# Minibinder variants against a Pseudomonas RHS Repeat family protein

Target, an RHS Repeat family protein from Pseudomonas (possibly a single domain): MIQGIKRIVAIEGEPSPNCPSSNSTFTYDDQGLLTSKRDNNGNLTTYQYNARGLETSRTEAAGTPQARTITTDWHPSLFLPVQVSEPGRITRYQYDAEGRKTGETVTTR

Starting minibinder, 78 residues: SRIIYLNKKLFERLIKMAKKEIKELKSKAEIKSLVKQFFQNFFGGEENVEAVLDNGEVYSAKKIKRFLRKLARKKLNQ

Predicted starting complex, target first:
């Protein structure tokens, strides 16, 4: 499928034994998008996407009192964010028709 | 490096999605955003990761990132 990458990939024998937490820490939906990641300390991050496959939400430290959610609004036709919202901070981006950034505003609480 | 295991069909679907979005690119600024998003979608933003597919193929996150970046630049130079 990706022939340039496939050509350069060596077939490695066996995965590293005794790394099951690394092997089980990424989960994916049936579209192939990463839905959760757990680090070695057990901190969970979860992800949500729109129909274009763009990340609209990320929740760090999910399921804990320290959870923080970052949301992203995407330009309707360009592959660029127009707004990123995080606790205490909203960043907005403006672009011309060619996708050049023409403005950025930050609102803090 | 960290190793993750993926189904081959899942991996192919992800790459197909990236190629679809590359076809719609209009500017070089979009390349950085697109590559970052698919790098996050595949590997959670971690660079020292290798994907092992159920057919035994192995893909480096860094090489996938480079491949996608190259493909996007080629599209915009057409």
């Amino acid at each position: 499928m990706i022939q340039g990458i496939k050509r350069i990939v060596a077939i490695e024998g066996e995965p590293s034994p005794n790394c099951p937490s690394s092997n089980s820490t990424f989960t994916y939906d049936d579209q192939g998008l990463l839905t959760s990641k757990r680090d070695n300390n057990g901190n969970l991050t979860t992800y949500q996407y729109n129909a274009r496959g763009l990340e609209t939400s990320r929740t760090e430290a999910a399921g804990t009192p320290q959870a923080r959610t970052i949301t992203t609004d995407w330009h309707p036709s360009l592959f660029l964010p127009v707004q990123v919202s995080e606790p205490g901070r909203i960043t907005r981006y403006q672009y011309d028709a060619e996708g050049r950034k023409t403005g950025e505003t930050v609102t803090t609480r | 490096s960290r190793i993750i295991y993926l189904n081959k069909k899942l991996f192919e679907r992800l790459i197909k999605m990236a190629k679809k979005e590359i076809k719609e690119l209009k500017s070089k600024a979009e390349i950085k955003s697109l590559v970052k998003q698919f790098f996050q979608n595949f590997f959670g933003g971690e660079e020292n990761v290798e994907a092992v597919l159920d057919n035994g193929e192995v893909y480096s996150a860094k090489k996938i990132k480079r491949f996608l970046r190259k493909l996007a630049r080629k599209k915009l130079n057409q």

The site spanned several target strands and loops. Target Tyr28, Gly32, Leu33 and Leu34 formed one patch, Leu78, Phe79 and Leu80 another, with the Arg52–Gly53 turn between them. The binder met this surface mainly through its first two helices.

Structures and binding changes alike came from computational prediction, not from experiment. Each design added one mutation to the current lead, the best design up to that point.

## The binder's periphery and helix 2

N7S shortened binder Asn7, a loop residue with no stable target contact. Predicted binding was unchanged, and the starting design remained the current lead. Ser7 also lay clear of the target.

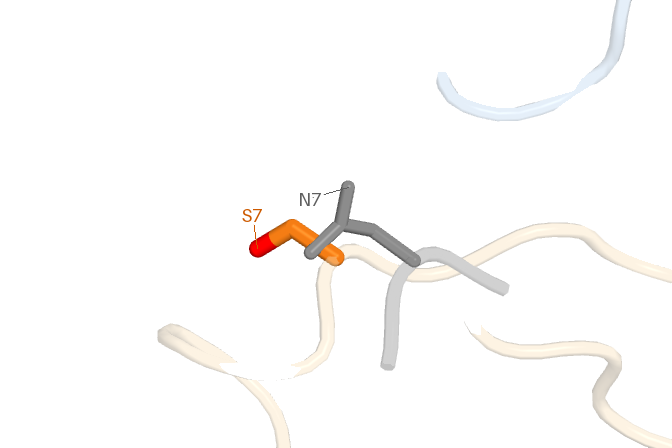
N7S, with the old side chain gray and the new one orange; target residues, blue in close-ups, are too distant to appear here. Dashes in these pictures mark polar contacts in a single prediction; a bond that most other predictions lack is treated as absent in the text.

G56S added a side chain at binder Gly56, in strand 3, which had no lasting contact with the target. This design was predicted to bind worse and was dropped. It could not be placed reliably on the target. Contacts did not explain this, but the fold may need a backbone shape that favors glycine.

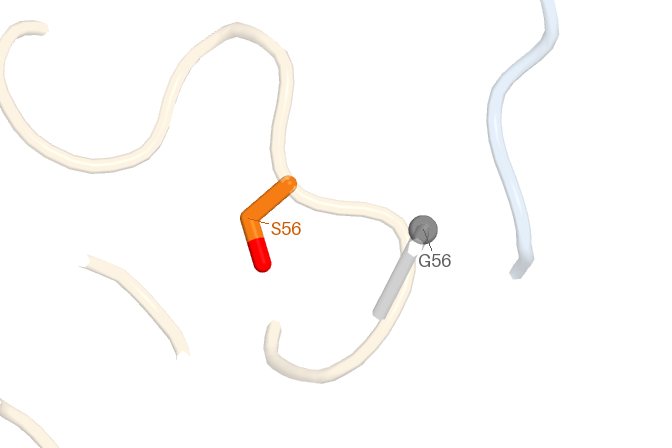
G56S laid onto the earlier design's pose, with no target residue near enough to draw.

In helix 2, S33M replaced binder Ser33, which lay against target Phe79 and hydrogen-bonded to its backbone. The design was predicted to bind about as well, and was not kept. Met33 touched target Trp74, Phe79 and Pro81 but lacked the bond. Binder Gln37 gained a bond to the target's Glu55 backbone, while binder Gln40 lost one to target Arg58, so gains and losses may have cancelled.

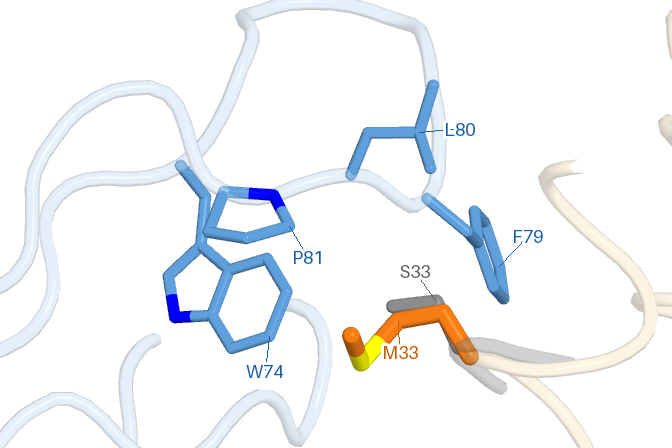
S33M with target Trp74, Phe79, Leu80 and Pro81.

Q40N shortened binder Gln40, which rested on target Arg58 and hydrogen-bonded to it. Predicted binding held level, and the current lead stood. Asn40 only grazed target Leu34, Glu55 and Arg58, suggesting that the bond contributed little.

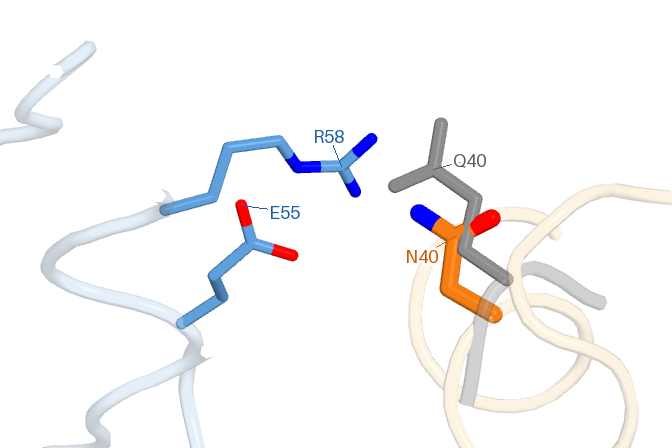
Q40N with target Glu55 and Arg58.

V58S put a polar group in place of binder Val58, a strand 3 residue with no regular target partner. It made no real difference to predicted binding and was set aside. Ser58 found no partner either.

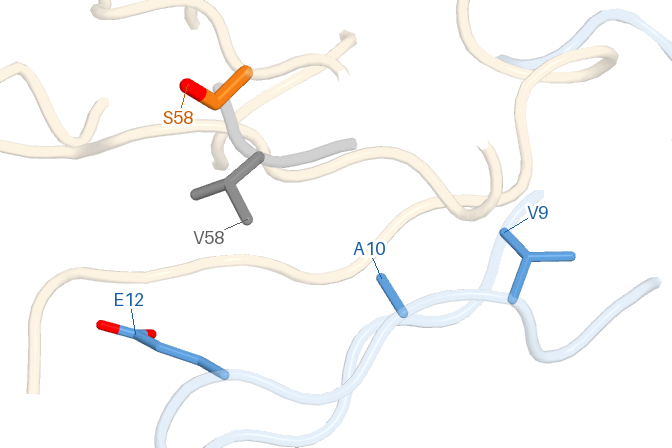
V58S with target Val9, Ala10 and Glu12.

## Around target Tyr28 and Gly32

L10I altered binder Leu10, which sat in helix 1 against target Tyr28 and Gly32. The design was predicted to bind much like the current lead, so leucine stayed. Ile10 merely brushed Gly32, implying that a close fit here was not critical.

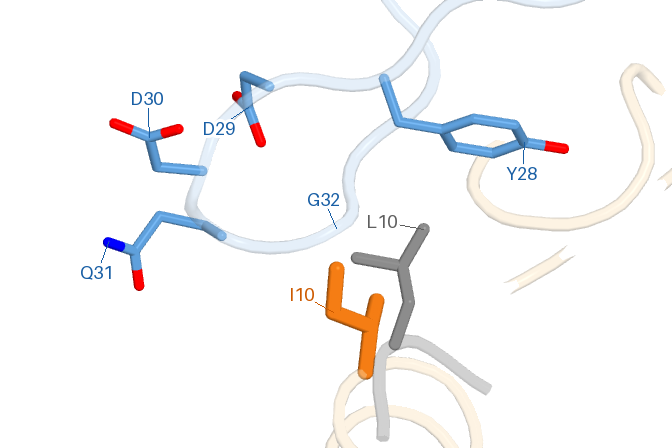
L10I with the target segment from Tyr28 to Gly32.

In strand 1, R2V removed the charge of binder Arg2, which lightly touched target Ser22. Predicted binding was similar, and the mutation was not retained. Val2 made no persistent contact, but there had probably been little to lose.

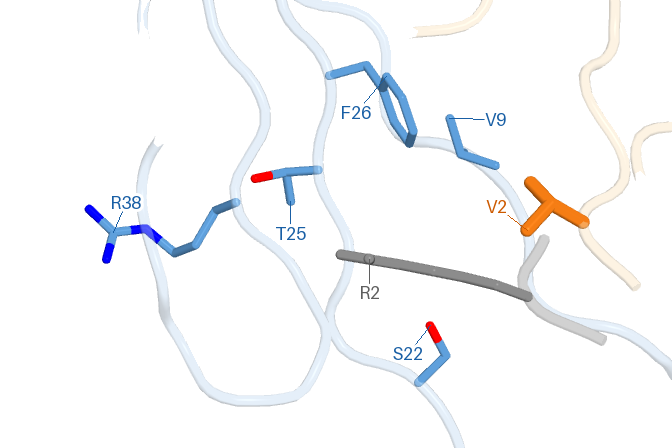
R2V with target Val9, Ser22, Thr25, Phe26 and Arg38.

R2K replaced the same arginine near target Ser22 while keeping its charge. The design was predicted to bind neither better nor worse, and Arg2 stayed. Lys2 hydrogen-bonded to target Ser24, a peripheral interaction that may have offered little over bonding to water.

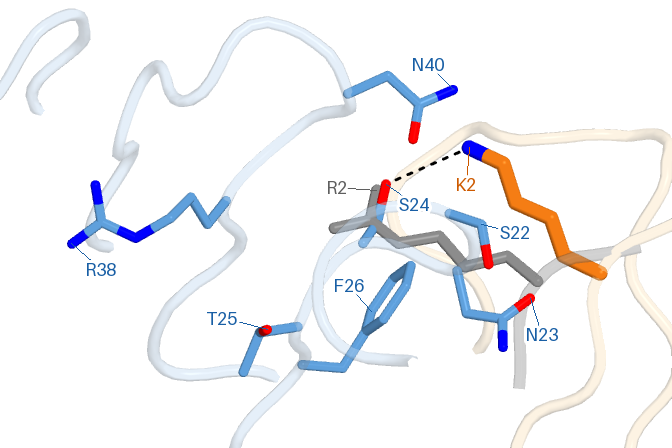
R2K with nearby target residues, including Ser22, Ser24 and Phe26.

L14Q placed an amide at binder Leu14, which leaned on target Gly32 from helix 1. This design was predicted to bind far better and became the current lead. Gln14 still lay against Gly32, so the immediate contacts did not explain the gain. Glycine leaves its backbone accessible, which may suit a polar neighbor, and in later leads Gln14 did hydrogen-bond to that backbone.

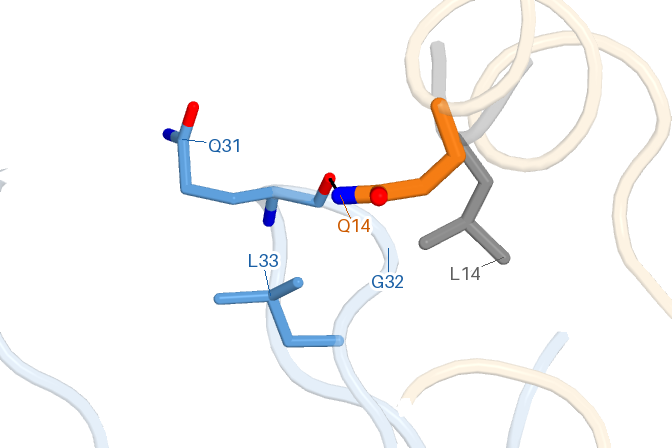
L14Q with target Gln31, Gly32 and Leu33.

G44Y introduced a ring at binder Gly44, in the loop after helix 2, whose backbone hydrogen-bonded to target Lys37. The result was predicted to bind far worse and was discarded. Tyr44 contacted target Phe26, Leu34 and Lys37 and bonded to Tyr28, but the binder shifted and its Phe42 lost a backbone bond to Tyr28. The added bulk probably disturbed the fit more than the new contacts helped.

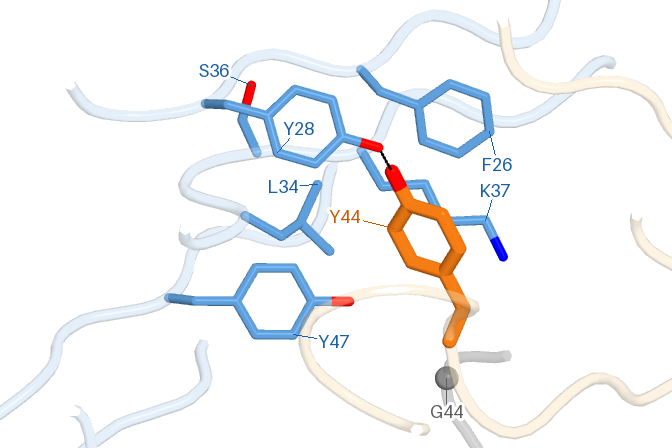
G44Y with nearby target residues, including Phe26, Tyr28, Leu34 and Lys37.

## Around the target's Phe79 loop

E21Q neutralized binder Glu21, a helix 1 residue resting against target Phe79. Predicted to bind better, this design became the current lead, carrying L14Q with it. Gln21 kept the Phe79 contact and hydrogen-bonded to the backbone of target Arg52, while binder Phe42 gained contact with target Leu33. Unlike a carboxylate, an amide can donate a hydrogen bond to a backbone carbonyl, a plausible source of the gain.

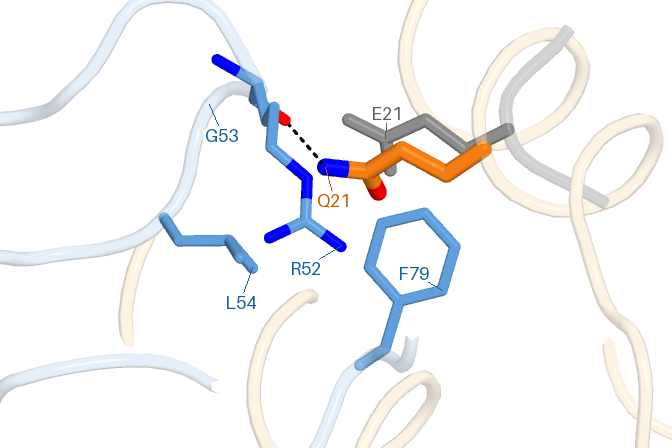
E21Q with target Arg52, Gly53, Leu54 and Phe79, the old binder laid onto the new pose.

S27N enlarged binder Ser27, a loop residue hydrogen-bonded to the backbone of target Glu98. There was no clear change in predicted binding, and serine stayed. Asn27 touched Glu98 without the bond, which therefore seemed dispensable.

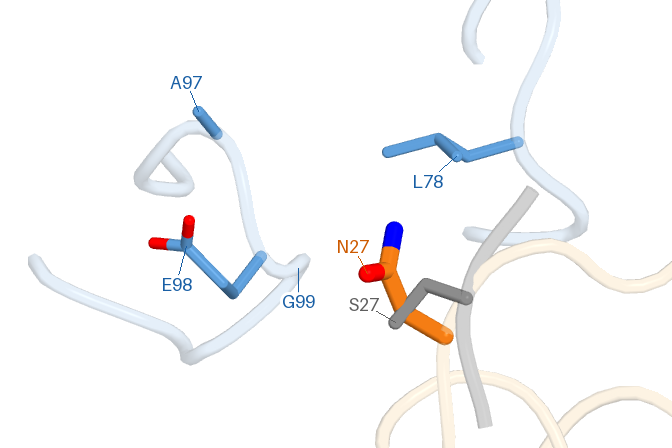
S27N with target Leu78, Ala97, Glu98 and Gly99.

## The Tyr28–Leu34 patch and its flanks

L10F made binder Leu10 aromatic where it met target Tyr28 and Gly32. Predicted binding was comparable, leaving the current lead in place. Phe10 kept both contacts, but the binder moved, gaining contacts at target Phe79 and Leu80 while losing the Gln14 bond to Gly32 and contacts at target Gln31 and Leu33. One patch apparently compensated for the other.

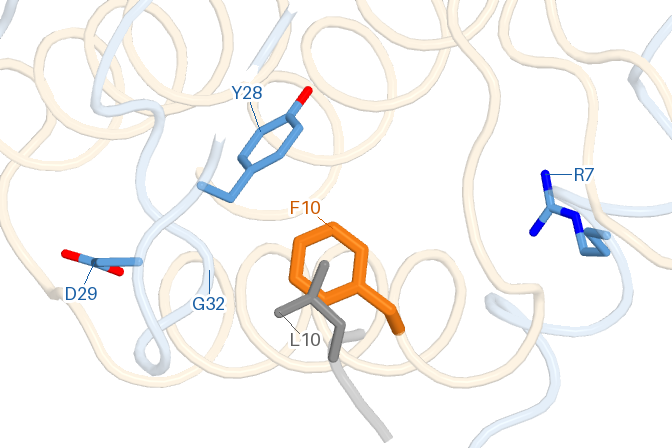
L10F with target Arg7, Tyr28, Asp29 and Gly32.

F42I removed the ring of binder Phe42 in helix 2, which covered target Gly32 and Leu33 and bonded through its backbone to Tyr28. The design was predicted to bind about equally and was not adopted. The binder shifted, and Ile42 retained only the backbone bond. New contacts, including binder Arg2 with target Thr25 and Phe26, may have offset the losses.

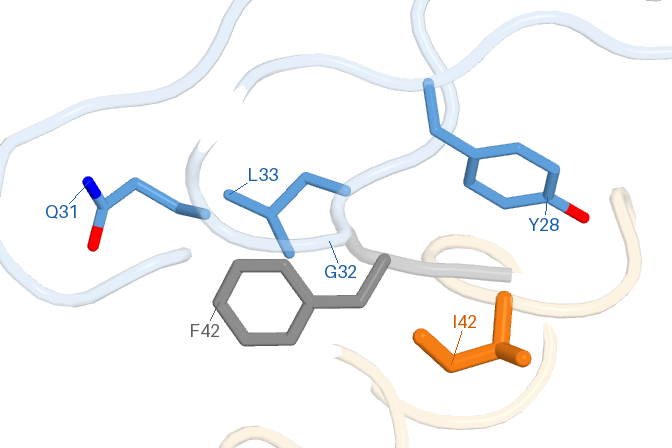
F42I with target Tyr28, Gln31, Gly32 and Leu33.

I3S trimmed binder Ile3 in strand 1, which skimmed target Ile11, Glu12 and Gly13. Predicted binding hardly moved, and isoleucine was kept. Ser3 had no consistent contact, so those glancing interactions probably mattered little.

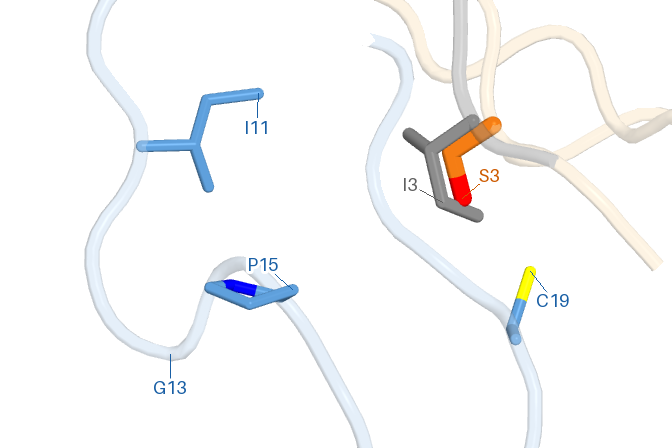
I3S with target Ile11, Gly13, Pro15 and Cys19.

N41Y changed binder Asn41 in helix 2, which nestled against target Leu33 and Tyr49, bonded backbone to backbone with Leu34, and hydrogen-bonded to the Gly53 backbone. The design was predicted to bind far worse and was rejected. No dependable binding arrangement emerged. A rigid, bulky ring likely could not fit this space.

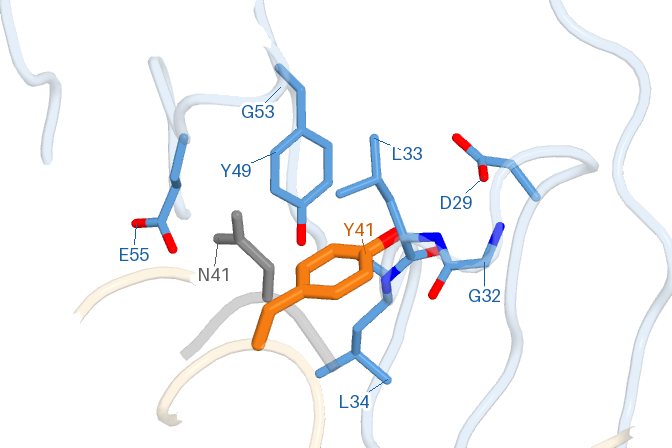
N41Y laid onto the earlier design's pose, with target residues including Leu33, Leu34, Tyr49 and Gly53.

N7S was applied to the lead carrying L14Q and E21Q, in which binder Asn7 touched target Arg7. This time the design was predicted to bind better, and it became the current lead. Ser7 had no stable target contact. It may have relieved an unfavorable encounter that was absent from the starting design, where the same mutation had been neutral.

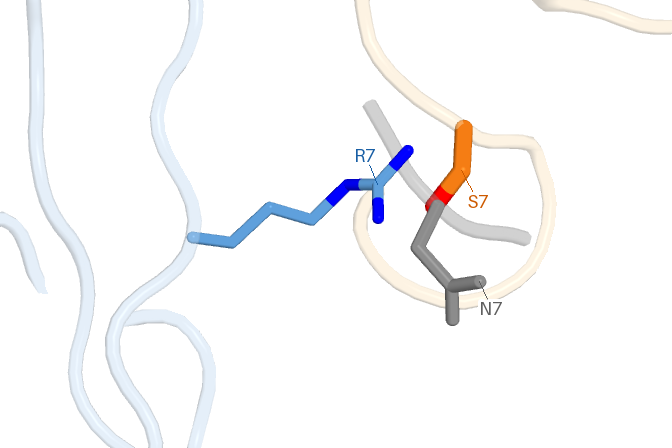
Binder mutation N7S with target Arg7.

N41K put a long, charged side chain at binder Asn41, which still touched target Leu33 and Tyr49 and bonded to the Leu34 and Gly53 backbones. Predicted binding was on a par with the current lead, and asparagine stayed. Lys41 preserved all these interactions, probably because it is slimmer and more flexible than tyrosine and can still donate a hydrogen bond.

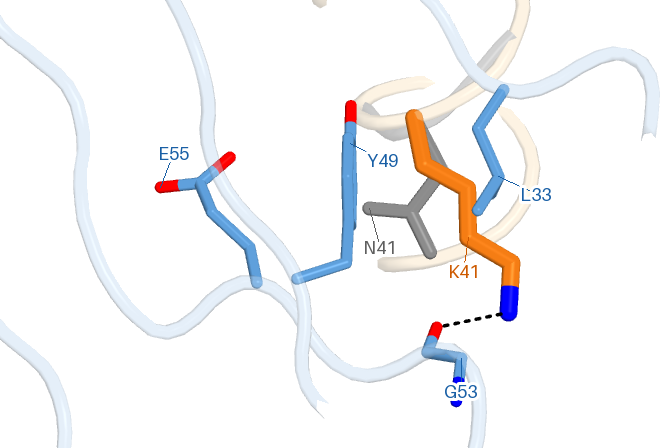
N41K with target Leu33, Tyr49, Gly53 and Glu55.

## The whole interface

The best design overall combined N7S, L14Q and E21Q: SRIIYLSKKLFERQIKMAKKQIKELKSKAEIKSLVKQFFQNFFGGEENVEAVLDNGEVYSAKKIKRFLRKLARKKLNQ

It was predicted to bind far better than the start, with a confidently modelled interface.

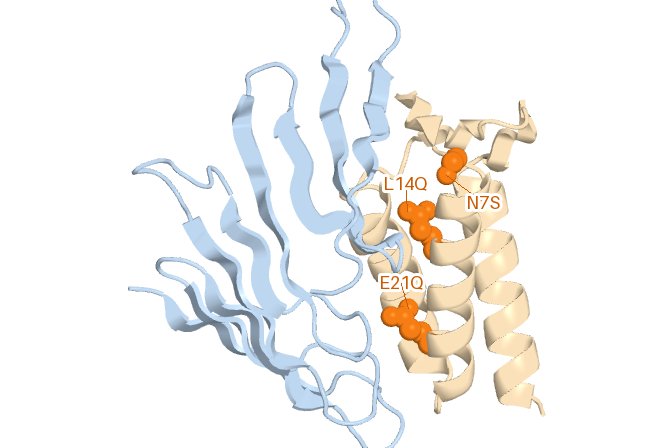
The final complex, with the target pale blue, the binder pale orange and the side chains changed by N7S, L14Q and E21Q as orange spheres.

The predictions favored polar binder side chains that reached exposed target backbone: Gln14 at target Gly32, Gln21 at Arg52, and a slender donor at position 41, asparagine or lysine, at Gly53. Binder Gln21, Glu24 and Leu25 surrounded target Phe79, while binder Glu30 and Ser33 bonded to its backbone, though positions 24, 25 and 30 were never varied. Binder Leu10 and Phe42 covered the patch around target Gly32 and tolerated the hydrophobic replacements tried. Serine was preferred at binder position 7 once both glutamines were present.

The predictions disfavored tyrosine at binder positions 41 and 44, and supported keeping glycine at 44 and 56. Extra contacts alone did not ensure better predicted binding, and mutations at binder positions 2, 3, 27, 33, 40 and 58 offered no clear benefit.